The target is a DED domain-containing protein from Didymodactylos carnosus.

Target sequence: MANINFKLRALLLDIENQLSDSNITDLCFLLGDDVPRRVLDACKKDQSMREVWETLFSCRKITPDNVTYLIERFEQINRMDLAARLRQFCHIPFSSTVSTVPTRTPSSPARATTTNELFYQRNPPNSS

Starting antibody Fv, with each chain numbered sequentially: VH: EVKLQESGPSLVKPSQTLSLTCSVTGDSVSSGDWSWIRQFPGNRLEYMGFVFFDVLNFYNPSLKSRISITRDTSKNQYYLDLNSVTTEDTAVYYCANDDDDYWGQGTTVTVSS VL: DIELTQSPATLSVTPGNSVSISCRASQSLTDSDGDEEIFWYQQKSHESPRLLIKYASELVSGIPSRFSGSGSGTDFTLSINSVETEDLAVYFCQQGSGTLITFGGGTKLEIK

Nothing here has been measured: every structure and every effect on binding is a computed prediction.

## Mutant 1

The replacements are H:V55->T, H:D98->V and L:S32->E (H: marks the heavy chain, L: the light chain, and target residues have no prefix). In CDR-H2, H:V55 packs against L11, Q88, F89 and I92, and its backbone hydrogen-bonds to R85. H:D98 rests on M1, while L:S32 grazes R60.

The upshot is far weaker predicted binding. No reliable pose emerges, so new contacts cannot be assigned. A hydroxyl may suit the largely nonpolar site of H:V55 poorly, but any of the three replacements could be responsible.

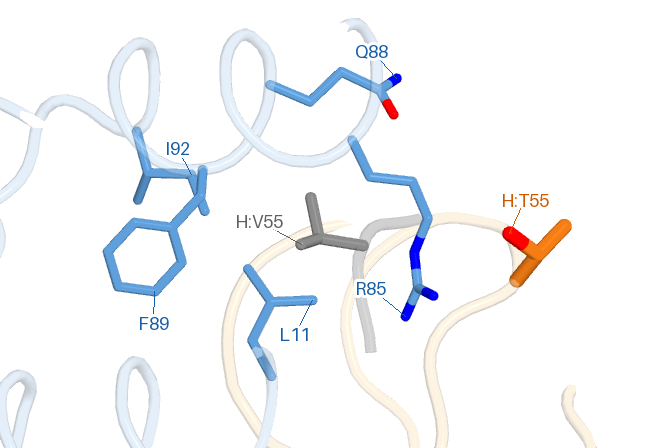
H:V55->T overlaid on the earlier pose near L11, R85, Q88, F89 and I92, with the old side chain gray, the new one orange and target residues blue. In every panel, a dashed line is a polar contact in that particular model; some don't hold up in repeat predictions, and the text doesn't count them.

## Mutant 2

L:Y55->W in CDR-L2 accompanies L:S97->P and L:L100->F in CDR-L3. The original residues only brush N3, R9 and F6, respectively.

With these replacements, the antibody is expected to bind about equally well, and the starting design stays. L:W55 lies against N3, T100, V101 and P102 and hydrogen-bonds to the T100 backbone. L:F100 packs on F6, and L:P97 still skims R9. The pose shifts, separating H:V55 from F89 and L:T99 from L13, which may offset the gains.

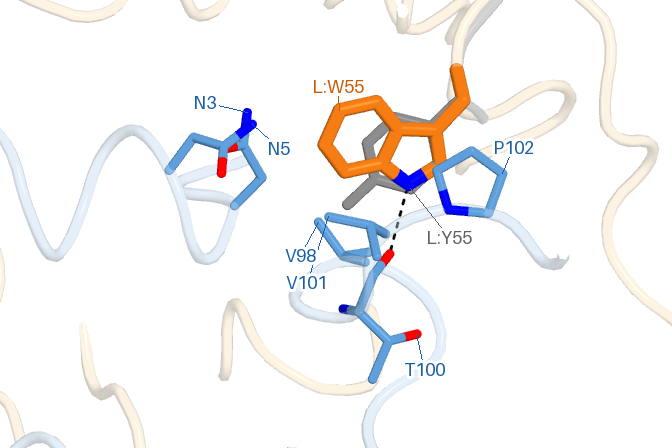
L:Y55->W near N3, T100, V101 and P102.

## Mutant 3

L:L100->S is made alone, replacing the leucine at the edge of F6.

This counts as a predicted gain, and the mutant becomes the best design so far. The serine hardly touches F6 either, but in a shifted pose H:D98 hydrogen-bonds to the backbone of M1 and A2, and H:L56 trades D14 for K7. The benefit is probably indirect, with a smaller side chain letting the antibody settle differently.

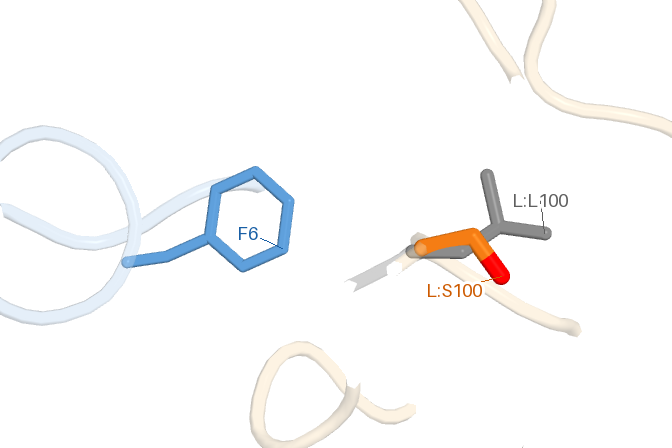
L:L100->S beside F6.

## Mutant 4

H:S31->D adds a negative charge in CDR-H1, where the serine has no stable target contact.

Against the best design so far, predicted binding is about the same, and the replacement is not kept. Although the pose moves, the aspartate finds no lasting partner either.

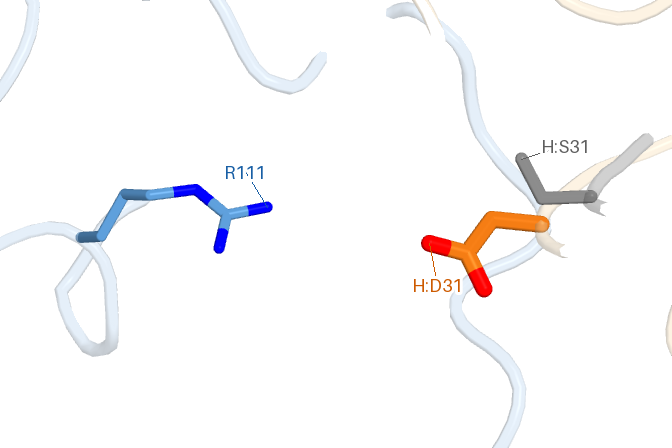
H:S31->D shown with R111.

## Mutant 5

This mutant combines H:V55->L, L:D31->N and L:T99->Y. H:V55 now touches Q88 and I92 and bonds to R85 through its backbone. L:D31 hydrogen-bonds to N5, and L:T99 grazes F6.

The result is stronger predicted binding, and all three are carried forward. In a shifted pose, H:L55 keeps the backbone bond and packs against L11, R85, Q88 and F89. L:Y99 lies on R9, L13 and R50 and hydrogen-bonds to E54, whereas L:N31 only brushes N5. The longer leucine and tyrosine plausibly reach surface their predecessors could not, though no replacement can be credited separately.

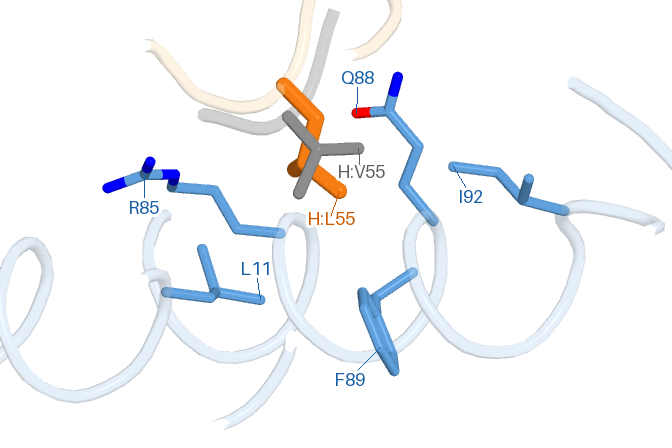
H:V55->L among L11, R85, Q88, F89 and I92.

## Mutant 6

H:L55->I and L:Y99->N alter the two sites just described. They are joined by L:G98->Y, at a glycine whose backbone hydrogen-bonds to R9.

If these are made, the antibody is predicted to bind far worse. H:I55 reaches I92 but leaves L11, and L:N99 retains only L13. L:Y98 makes glancing contacts, and the backbone bonds from both L:G98 and L:G96 to R9 disappear. A loosened CDR-L3 grip is a likely cause, although the effects cannot be separated.

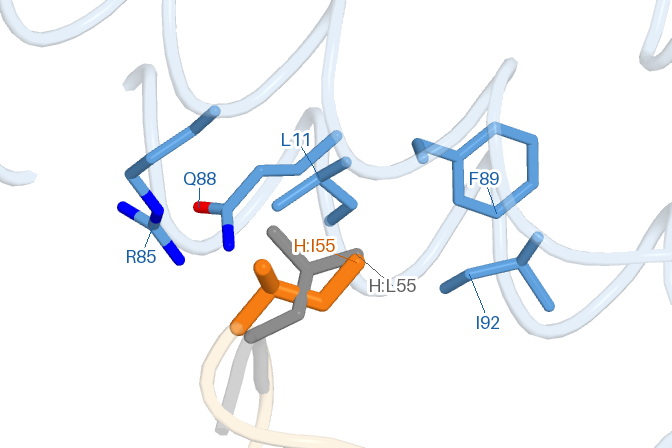
H:L55->I among L11, R85, Q88, F89 and I92.

## Mutant 7

The replacements are H:D100->E, L:E58->W and L:I101->L. H:D100 hydrogen-bonds to S95, L:E58 has no steady partner, and L:I101 packs against M1, A2 and F6.

This combination rates as a predicted loss. H:E100 bonds to N3, L:W58 meets R104, and L:L101 keeps F6 but exchanges M1 and A2 for N3. As the pose moves, framework residues H:I37 and H:Y47 also release M1. The new contacts apparently fail to compensate for a less enclosed target N-terminus.

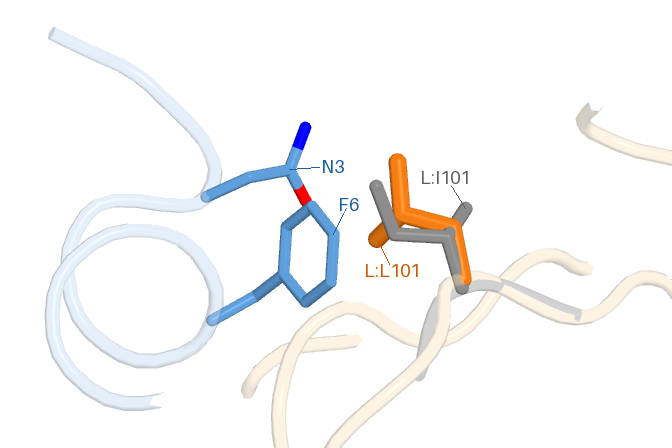
L:I101->L near N3 and F6.

## Mutant 8

L:S100->F puts an aromatic ring in place of the serine that skims F6.

Compared with the best design so far, the mutant is predicted to bind worse. The ring makes only marginal contact with F6, so contacts do not explain the decline. Serine has now outperformed both leucine and phenylalanine, suggesting a preference for something small or polar.

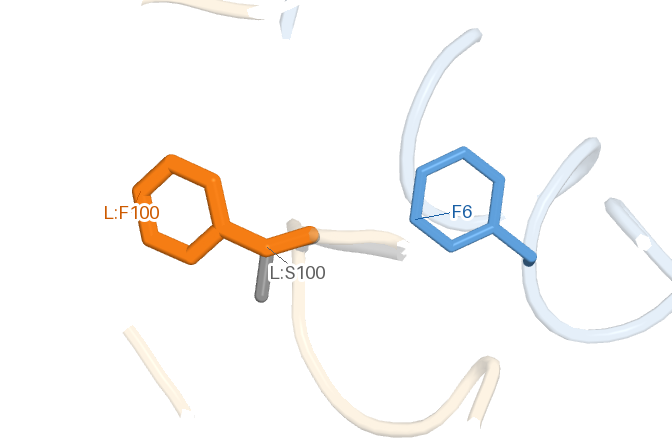
L:S100->F beside F6.

## Mutant 9

H:F52->P replaces a CDR-H2 ring that packs against K7, F89 and I92.

What follows is a large drop in predicted binding. Proline makes no steady target contact, and in the altered pose H:L55 loses R85 and F89. Removing the ring sacrifices nonpolar packing, and proline's constrained backbone may also distort the loop.

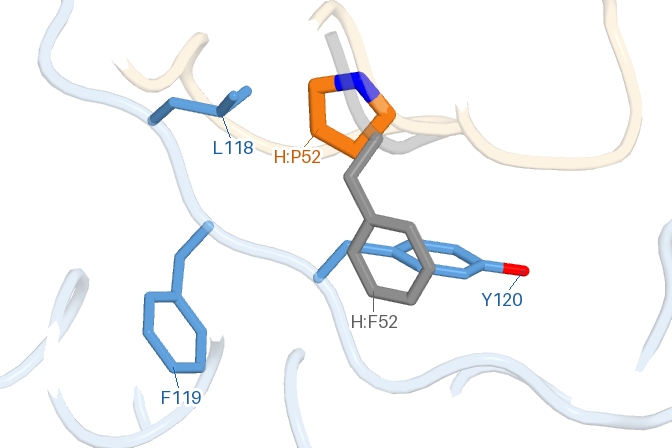
H:F52->P shown with L118, F119 and Y120, the old binder overlaid on the new pose.

## Mutant 10

H:S35->Y enlarges a CDR-H1 residue that lightly touches M1.

With this replacement, binding is expected to weaken. The tyrosine packs on M1 and A2 and hydrogen-bonds to the A2 backbone. However, the pose shifts, H:Y47 loses M1, and the salt bridge from H:D99 to K7 breaks. The ring probably makes its contacts by displacing more useful ones.

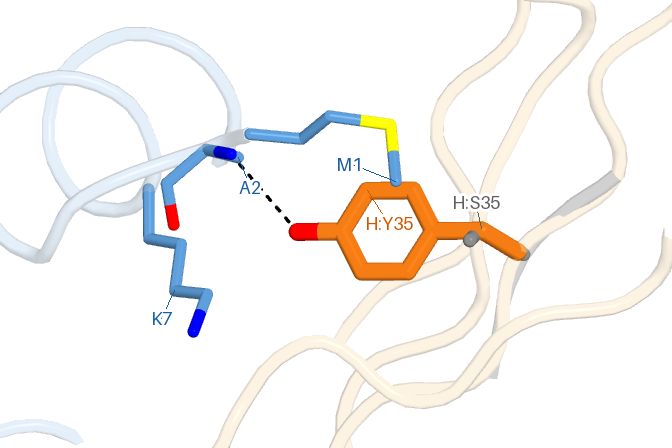
H:S35->Y near M1, A2 and K7.

## Mutant 11

H:D33->H replaces a CDR-H1 aspartate that packs against K7 and forms a salt bridge with it.

This ranks as a setback for predicted binding. Histidine touches A2 and K7 and hydrogen-bonds to the lysine, but the salt bridge is gone. A mostly neutral ring is probably a poorer partner for the positive charge than a carboxylate.

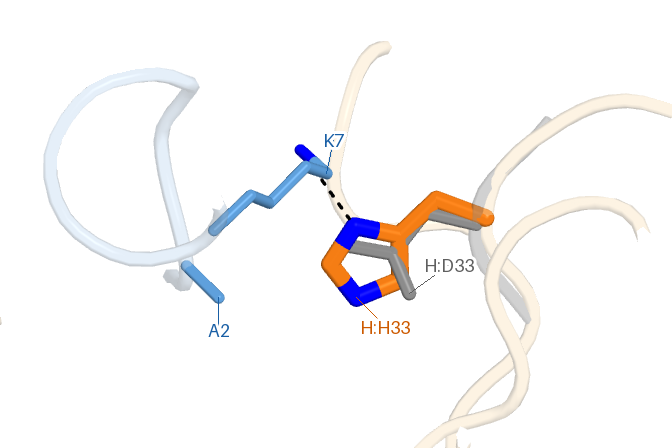
H:D33->H near A2 and K7.

## Mutant 12

H:F58->L, H:D98->V and L:G98->P are made together. H:F58 packs on F6, H:D98 touches M1 and bonds to the backbone of M1 and A2, and the L:G98 backbone bonds to R9.

Relative to the best design so far, predicted binding is far worse, with no dependable pose. Valine cannot make side-chain hydrogen bonds, proline restricts the backbone, and leucine lacks a ring. H:D98->V also appears in mutant 1, which makes it a suspect without establishing its effect.

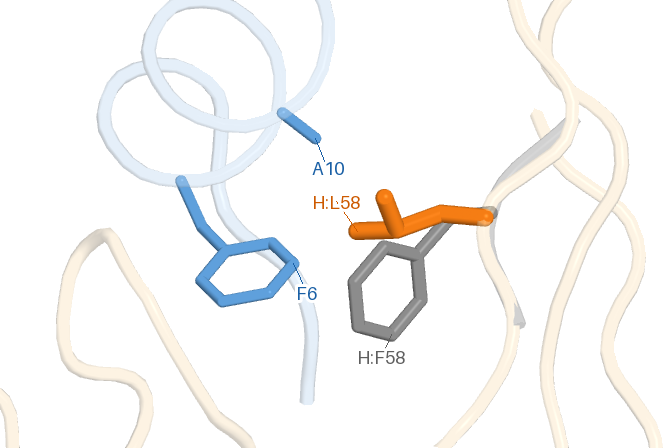
H:F58->L overlaid on the earlier pose near F6 and A10.

## Mutant 13

L:I101->Y replaces the CDR-L3 isoleucine that contacts M1, A2 and F6.

The outcome is much weaker predicted binding. Tyrosine keeps all three contacts and adds a hydrogen bond to the N3 backbone. Yet the pose shifts, H:F50 loses A2, H:L55 loses L11, and L:Q94 no longer bonds to M1. The ring is probably too large for this central position.

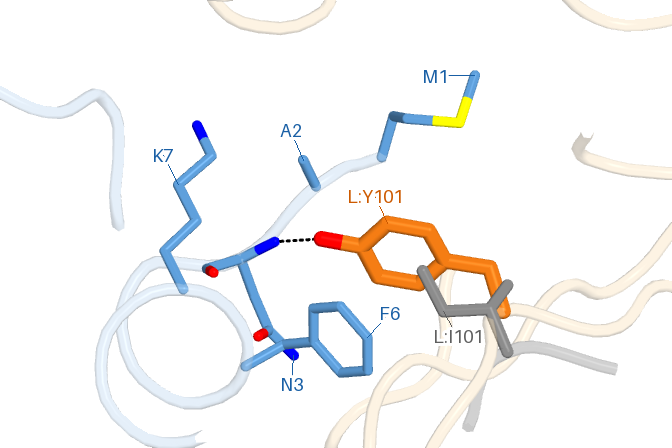
L:I101->Y among M1, A2, N3, F6 and K7.

## Mutant 14

L:G96->T adds a side chain in CDR-L3, where the glycine backbone hydrogen-bonds to R9.

Once it is made, the antibody is predicted to bind better, and this becomes the best design so far. Threonine preserves the R9 bond while packing against and hydrogen-bonding to N3. Framework residue L:Y41 gains a bond to the M1 backbone, though H:D98 loses its bond to A2 and L:I101 leaves M1. A compact polar side chain seems to engage N3 without moving the antibody.

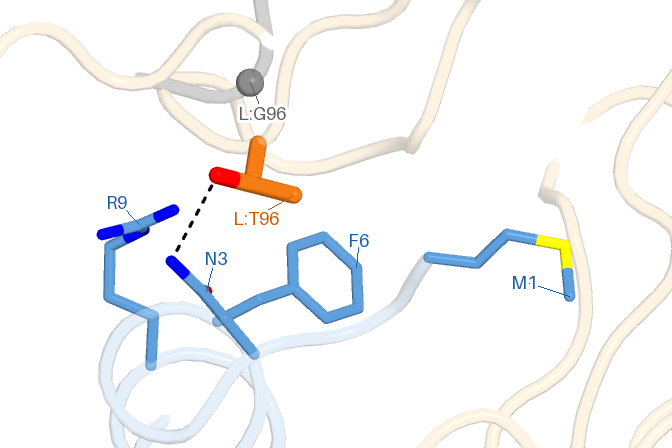
L:G96->T near M1, N3, F6 and R9.

## Mutant 15

H:S31->D is tested on this new background, where the serine still has no steady partner.

It proves neutral for predicted binding and is not adopted. The aspartate again forms no lasting contact, suggesting that this position lies outside the working interface.

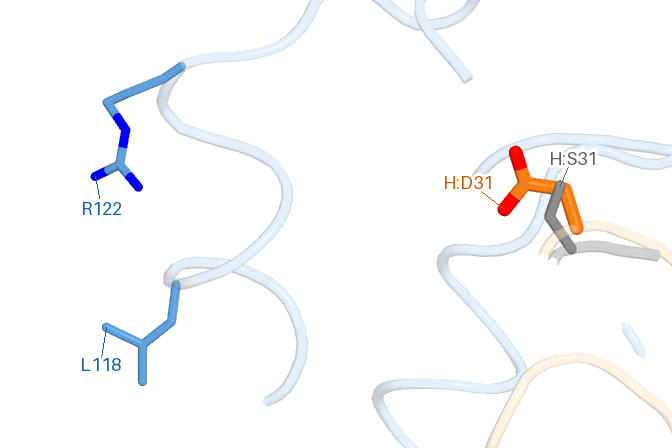
H:S31->D shown with L118 and R122.

## Mutant 16

L:T96->Y replaces the threonine that engages N3 with its side chain and R9 with its backbone.

Next to the best design so far, this mutant is expected to bind worse. Tyrosine packs on N3 and F6 and keeps the R9 bond, but loses the hydrogen bond to N3. The pose shifts, pulling M1 from H:I37 and H:Y47, and A2 from H:F50. The site appears to have room for threonine but little more.

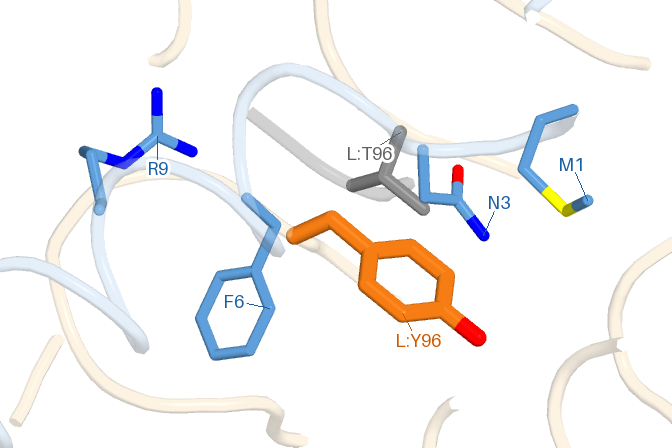
L:T96->Y near M1, N3, F6 and R9.

## Mutant 17

H:F58->L is made alone, replacing the CDR-H2 ring that rests on F6.

The verdict is far weaker predicted binding. Leucine still packs on F6 and adds A10, while L:E37 loses packing on N5 and L:Y55 on T100. These changes hardly explain so large a decline, but ring-to-ring contact with F6 may matter. This replacement could also account for much of the loss in mutant 12.

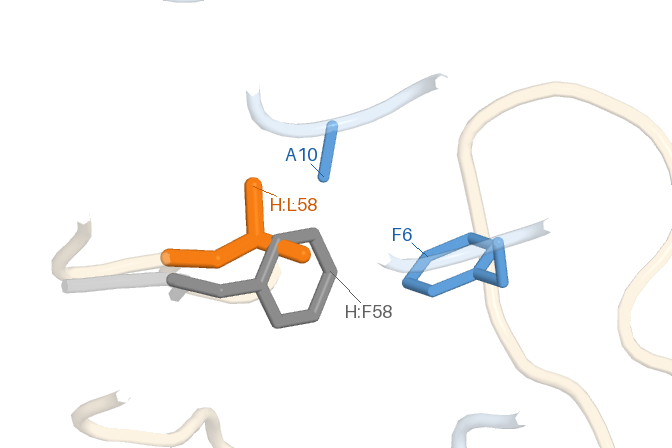
H:F58->L near F6 and A10.

## The resulting design

The best design overall is mutant 14, carrying H:V55->L, L:D31->N, L:G96->T, L:T99->Y and L:L100->S. It has a confidently modelled interface and is predicted to bind far better than the starting antibody.

Final sequence: VH: EVKLQESGPSLVKPSQTLSLTCSVTGDSVSSGDWSWIRQFPGNRLEYMGFVFFDLLNFYNPSLKSRISITRDTSKNQYYLDLNSVTTEDTAVYYCANDDDDYWGQGTTVTVSS VL: DIELTQSPATLSVTPGNSVSISCRASQSLTNSDGDEEIFWYQQKSHESPRLLIKYASELVSGIPSRFSGSGSGTDFTLSINSVETEDLAVYFCQQTSGYSITFGGGTKLEIK

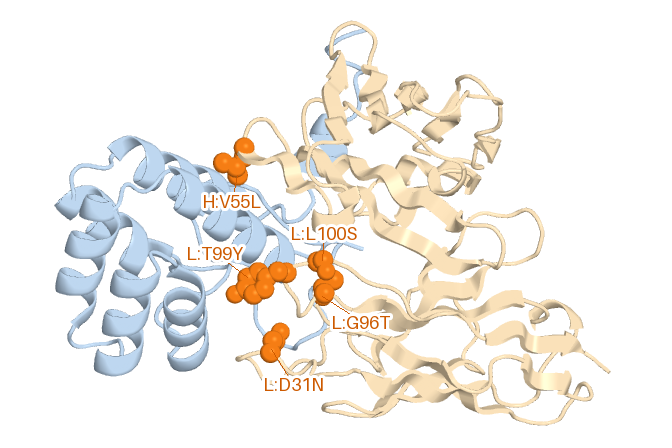
The final complex, with the target pale blue, the binder pale orange and side chains that differ from the start as orange spheres.

## What the target asks of a binder

The predictions favor a snug pocket for the target's N-terminus. H:I37, H:Y47, H:W103, L:Q94 and L:F103 surround M1, with H:D98 and L:I101 against A2. Bulky replacements nearby, such as tyrosine at H:S35, L:T96 or L:I101, are best avoided, since they add local contacts while disturbing others.

In CDR-H2, the models favor aromatic rings at H:F52, against K7, F89, I92 and F94, and at H:F58, against F6. K7 calls for negative charge, supplied by H:D33 and H:D99. In CDR-L3, the preference is for compact, polar L:T96 beside N3, small L:S100, and intact backbone bonds to R9. H:L55 against L11 and F89, and L:Y99 reaching L13, R50 and E54, also appear suitable, although their predicted benefit is seen only together and alongside L:N31.